# Mutations in a minibinder against a bacterial DUF3303 domain-containing protein

The binder covered a mixed surface on its target, a bacterial DUF3303 domain-containing protein. The site comprised one face of a helix, a neighboring strand, and the loop and helix that follow that strand, with the N-terminal segment at its edge. All structures and binding outcomes were predicted computationally, and none was measured in an assay.

Target sequence: MDKETQMLTIFFRHDQSKSLDEIQAHLRANGFWRDFPPEGMEIVSWVVMMGIGHVVTLRLPQSRLRELNMIVEKKAWKAFTTEFYPTYDFLPHYQQFHAEAAARD

Starting binder, 89 residues: SDFYEYLSELGIEEFARYYKRAMELAERILGNPAARERAREILEGNSFYSAVEAIGELLEEFFGVNDPDEDAMYVILIMVVNELKRILQ

Computed backbone of the complex, before any changes:
């Protein structure tokens, strides 16, 4: 049985040798802001972690993961170093466990 | 409901299966001196995308690894690359 979607977290780590202006120029030239994420993928969260860089969690079809990695390679790699982490959404399970614990009293 | 059934509904079992497979493959690479050295070179010289592709080729070349479920295998390869980076870098 095929999984329809999965979550993935991407770390776009800042290259300390580059200025923010250099990074933005690279991203604009490669069309990062236009093409990332590809159509049909959902941005679940996008934050900047001070000292690291951008941390973006997406939801996407598992079959499109290679496509996503290739787009990140083409649009962002030289501006950032990148890491991909398959991600599991635990929040609904926390909510269930929390509610059960509160009800025991 | 059964503890096993609960984990299955969460999808944890599928990711656990992928993770177990990724750890097995990483250990095969690390336990073969030639493969280990090749993996170190791959990780040092490539983007994440290129590293995933190259580690897939390494696994096929050294160990004949071939999985018909290419989508699951790609998730597994990402986990292999992550584990190798943790150990070799």

Each mutant was built on the best design available at that point, called the parent sequence, and compared with it.

## E53S

The E53S mutation left predicted binding essentially unchanged, and the parent sequence was kept. In binder helix 4, Glu53 had formed a salt bridge with target Arg66, whereas the short serine made no lasting contact. Binder Asp71 also lost its packing against target Gln62. The salt bridge appeared to contribute little.

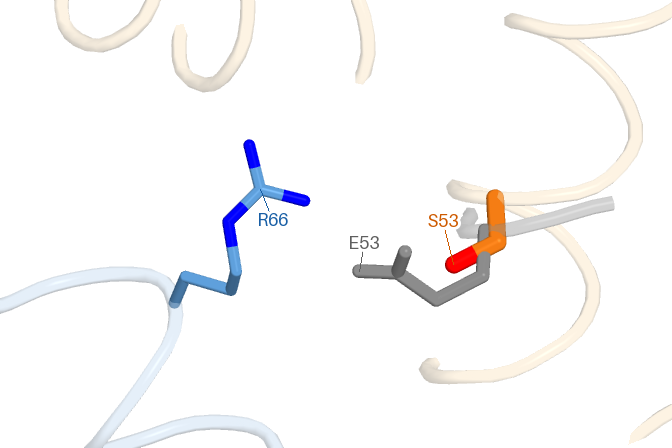
E53S beside target Arg66, with the old side chain in gray, the new one in orange and the target in blue. These views use one predicted model apiece and draw its polar contacts as dashes; only those that persist from model to model count as bonds in the text.

## I12L and A72D

The mutant carrying I12L and A72D ranked about level with the parent sequence and was not adopted. Leu12, in a binder loop, rested against target Tyr88 just as isoleucine had. In helix 5, Ala72 had only grazed target Gln62, and Asp72 formed a hydrogen bond to it. Neither this bond nor small shifts in nearby packing brought a net gain.

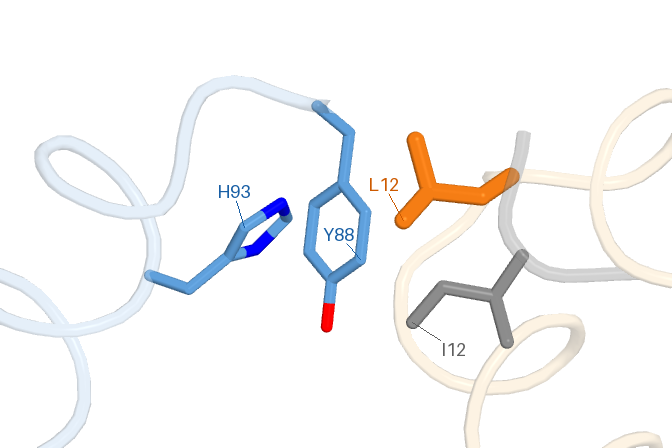
I12L with target Tyr88 and His93.

## Y74F and M79H

Combining Y74F with M79H, both in binder helix 5, reduced predicted binding, so the parent sequence stood. Phe74 still lay against target Leu65 and Arg66 but, lacking the tyrosine hydroxyl, touched Asn69 without hydrogen bonding to it. His79 met target Pro86 as methionine had. Either the missing bond or a more polar ring beside the proline could have been responsible.

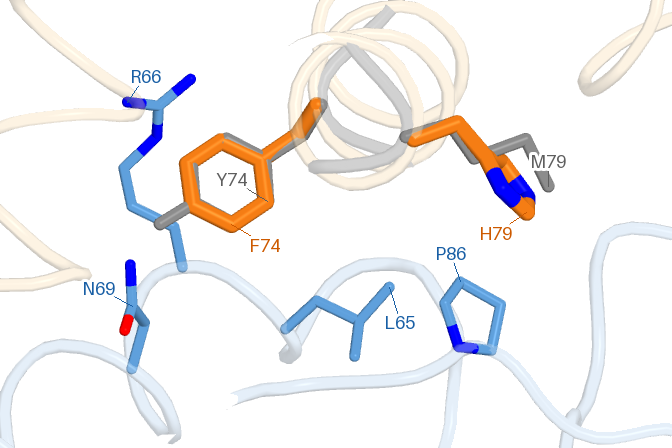
Y74F and M79H with target Leu65, Arg66, Asn69 and Pro86.

## Y49N

The Y49N mutant ranked lower and was discarded. Tyr49, in binder helix 4, had spanned Asn69, Met70 and Glu73 on the target helix. The smaller, polar asparagine reached Asn69 and Glu73 but not Met70, suggesting that the broad aromatic ring covered this face better.

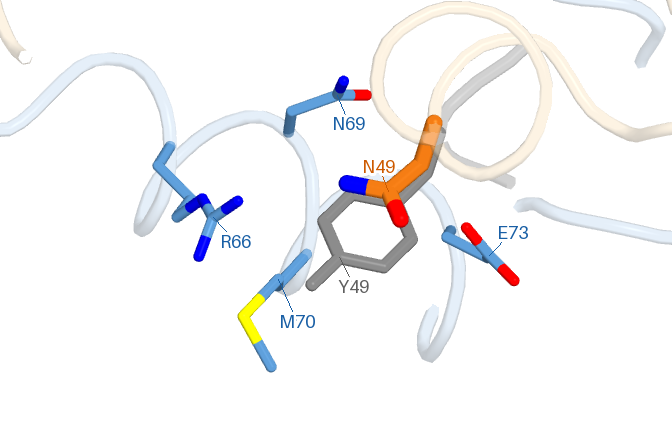
Y49N with target Arg66, Asn69, Met70 and Glu73.

## I12E

With I12E, predicted binding was improved, and this mutant became the parent sequence. Isoleucine in the binder loop had contacted only target Tyr88. Glutamate preserved that contact while also packing against target His93 and hydrogen bonding to it, and binder Leu7 settled against Tyr88. The benefit probably came from a side chain whose methylene groups could lie on the tyrosine while its carboxylate reached the histidine.

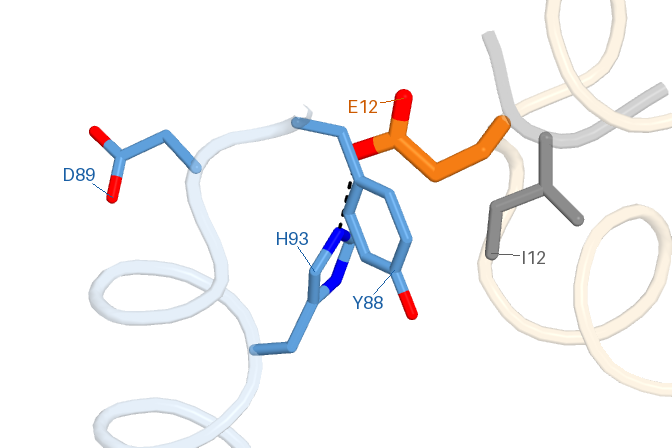
I12E with target Tyr88, Asp89 and His93.

## E14K and F15M

The E14K and F15M mutant, altered in binder helix 2, ranked higher and was carried forward with Glu12 as the new parent sequence. Glu14 had placed a negative charge close to target Glu4, and lysine replaced that repulsion with packing and a salt bridge. Met15 covered target Pro86, Thr87 and Tyr88, as phenylalanine had, and binder Tyr74 gained packing against target Asn69. Charge reversal was the more evident explanation, although the mutations were not tested separately.

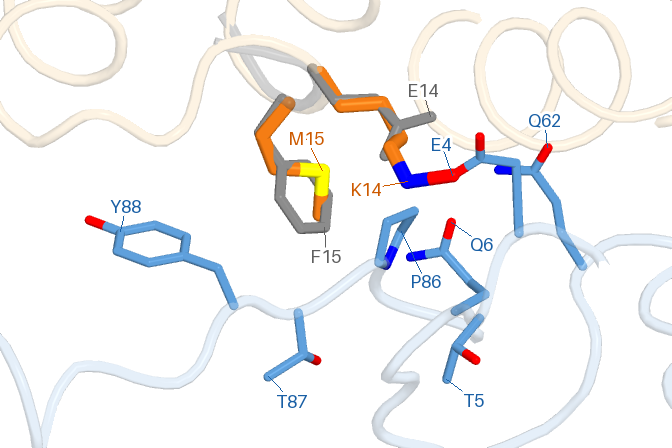
E14K and F15M with target Glu4, Pro86, Thr87, Tyr88 and nearby residues.

## E12F and S47Y

Together, E12F and S47Y greatly reduced predicted binding, and neither was retained. Phe12 stayed on target Tyr88 but lost all contact with His93. In another binder loop, Tyr47 exchanged the serine's hydrogen bond to target Glu73 for packing against Glu73 and Trp77. Binder Ser50 and the Tyr49 backbone formed new bonds to Glu73, while binder Tyr18 lost its bond to target Gln62. Bulky rings in place of polar groups may have disturbed the fit, but their separate effects were unresolved.

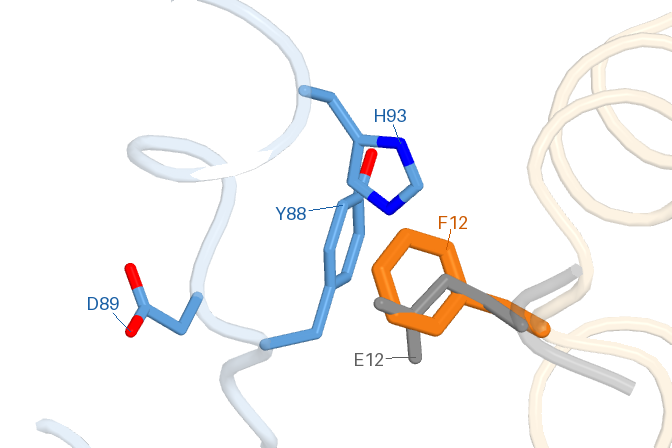
E12F with target Tyr88, Asp89 and His93.

## L7Q and Y74R

The mutant with L7Q and Y74R ranked far below the parent sequence and was dropped. In binder helix 1, Gln7 scarcely reached target Tyr88, against which leucine had packed, and neighboring Leu10 lost contact with target His93. Arg74 kept the hydrogen bond to target Asn69 but brought a positive charge close to target Arg66. Weaker nonpolar packing and charge repulsion were both plausible causes.

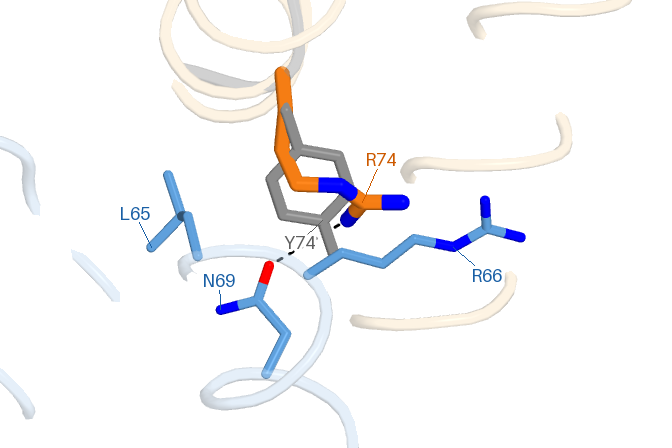
Y74R with target Leu65, Arg66 and Asn69.

## L7R and N82Y

Pairing L7R with N82Y sharply reduced predicted binding, leaving the parent sequence in place. Unlike leucine, Arg7 had no stable contact with target Tyr88, and binder Leu10 came away from target Phe97. In helix 5, Tyr82 retained the asparagine's hydrogen bond to the target Phe84 backbone and extended its packing from Tyr85 to Glu83 and Phe84. The lost contacts pointed to helix 1, though a cost from the larger residue at 82 could not be excluded.

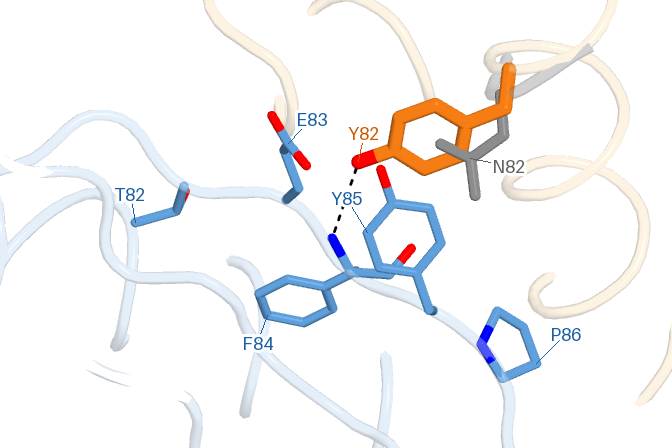
N82Y beside target residues Thr82 to Pro86.

## L10V and E53I

The L10V and E53I mutant ranked lower and was set aside. Binder Leu10 had touched target Tyr88, His93 and Phe97, and the shorter valine no longer reached Tyr88, although binder Tyr6 gained contact with target Phe90. Ile53 gave up the salt bridge to target Arg66. Since serine had removed that bridge without penalty, L10V was the likelier cause, but isoleucine might have carried a cost of its own.

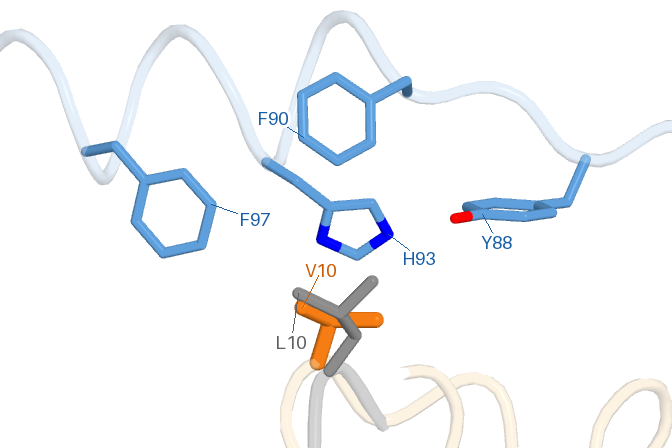
L10V with target Tyr88, Phe90, His93 and Phe97.

## Y49I

Predicted binding was reduced by Y49I, which was not kept. The binder's isoleucine held on to target Asn69 and Glu73 and reached Phe84, but it lost Met70. Binder Tyr74 also stopped packing against Asn69. A branched nonpolar side chain thus seemed unable to stand in for the tyrosine ring.

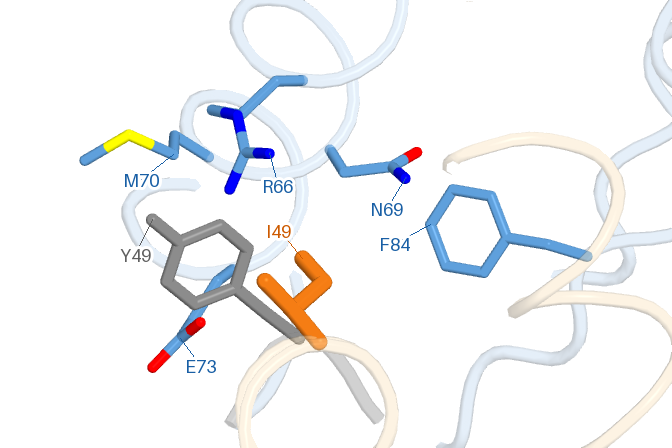
Y49I with target Arg66, Asn69, Met70, Glu73 and Phe84.

## N66Y and V80T

After N66Y and V80T, predicted binding was about the same, and the parent sequence was retained. Neither binder position, 66 in a loop or 80 in helix 5, engaged the target consistently before or after mutation. Extra packing elsewhere, including binder Phe48 against target Thr82 and Glu83, gave no clear advantage.

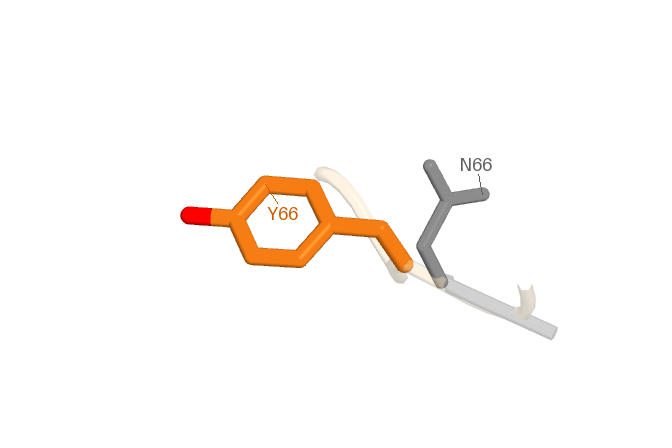
N66Y, with no target residue close enough to be drawn.

## M15Q

The M15Q mutant ranked alongside the parent sequence and did not replace it. Gln15 kept the methionine's contact with target Tyr88 but lost Pro86 and Thr87, while binder Phe48 gained contact with target Glu83. Close coverage of the target loop from position 15 therefore appeared dispensable.

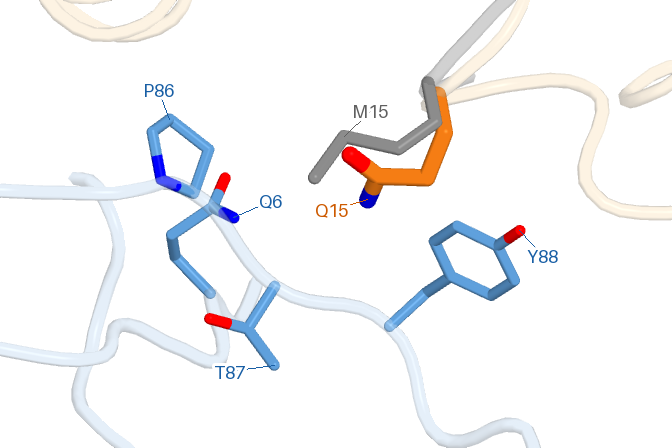
M15Q with target Gln6, Pro86, Thr87 and Tyr88.

## L7F and K85Y

Introducing L7F and K85Y reduced predicted binding, and the mutant was not pursued. Binder Phe7 lay against target Tyr88 as leucine had, and position 85 in helix 5 stayed clear of the target as either lysine or tyrosine. The contacts did not explain this result.

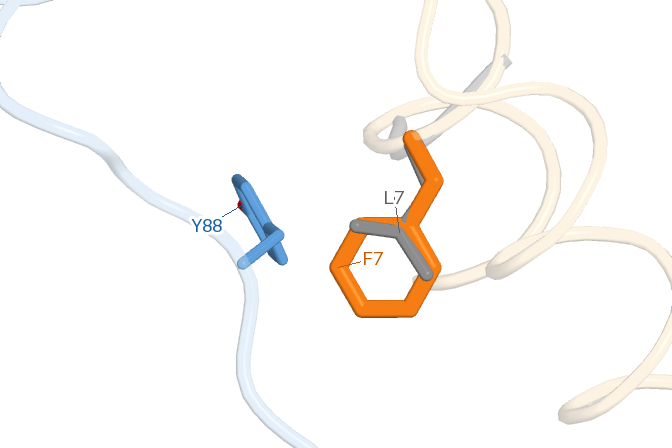
L7F with target Tyr88.

## E12F and V52T

The combination of E12F and V52T ranked below the parent sequence, which was kept. Binder Phe12 packed against target Tyr88, Phe90 and His93 but could not hydrogen bond to the histidine, and binder Tyr18 again lost its bond to target Gln62. Thr52, in helix 4, only brushed target Asn69, like valine before it. The loss of Glu12 was the more probable cause, suggesting that wider packing did not make up for its polar interaction.

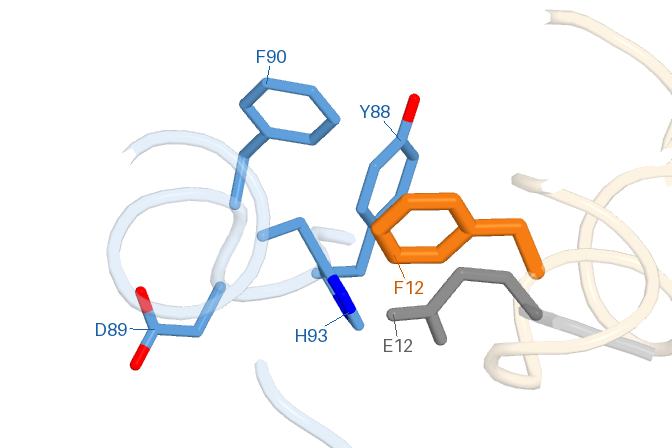
E12F with target Tyr88, Asp89, Phe90 and His93.

## Y49L

Y49L reduced predicted binding and was not adopted. The binder's leucine contacted target Asn69, Met70 and Glu73, just as tyrosine had, so losing Met70 could not be the common explanation for the results at this position. Binder Tyr74 lost its packing against Asn69, and new contacts with target Phe90 and Gln62 did not compensate. The size or flat shape of tyrosine probably mattered, since all three smaller replacements ranked lower.

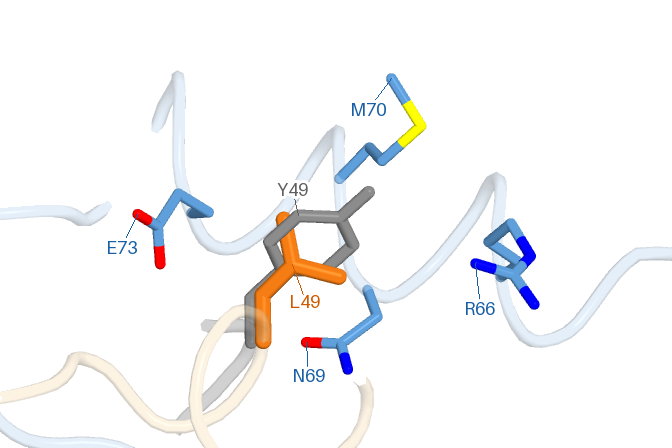
Y49L with target Arg66, Asn69, Met70 and Glu73.

## E53S

Repeated in the current parent sequence, E53S again left predicted binding about unchanged and was not carried forward. Binder Ser53 made no persistent contact in place of the salt bridge to target Arg66. That ion pair thus appeared optional in both backgrounds.

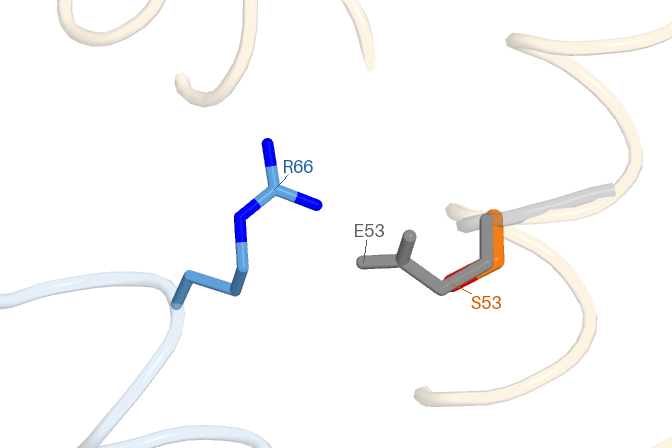
E53S with target Arg66.

## The final design

The best design carried I12E, E14K and F15M. It ranked far higher than the starting binder, and its interface was predicted with confidence.

Final sequence: SDFYEYLSELGEEKMARYYKRAMELAERILGNPAARERAREILEGNSFYSAVEAIGELLEEFFGVNDPDEDAMYVILIMVVNELKRILQ

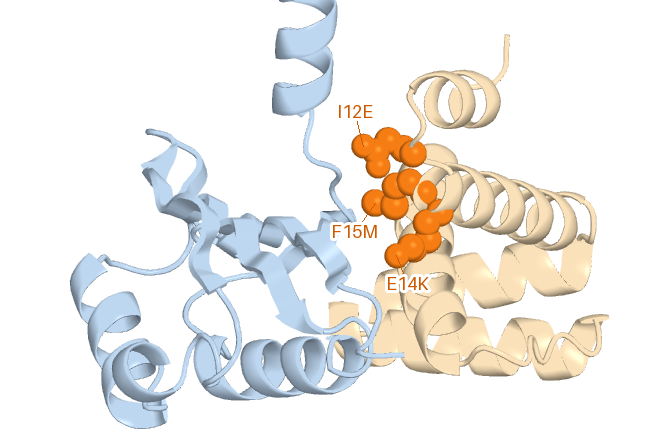
The final complex, with the target in pale blue, the binder in pale orange and the side chains that differ from the start as orange spheres.

## What the predictions favor against this target

Around target Tyr88, His93 and Phe97, the predictions favored leucines at binder positions 7 and 10, with a glutamate at 12 to hydrogen bond to His93. On the target helix bearing Asn69, they favored tyrosines at binder positions 49 and 74, the latter hydrogen bonding to Asn69. Lysine at binder position 14 suited target Glu4. Support was most direct for Glu12 and Tyr49, because the other preferences came from paired mutations.

Binder Phe48, Val75, Ile78 and Met79 supplied nonpolar packing across target Leu65, Phe84 and Pro86, while Ser47 and Asn82 bonded to target Glu73 and the Phe84 backbone. None of these was tested alone. Binder positions 15 and 53 tolerated glutamine and serine, respectively.

The predictions argued against smaller side chains at binder position 49 and, less directly, against phenylalanine at 12, polar residues at 7, a shorter residue at 10, and like charges facing target Glu4 or Arg66. Mutants that placed tyrosine at 47 or 82 also ranked far lower despite wider packing there, so added contact alone was no guide to better predicted binding.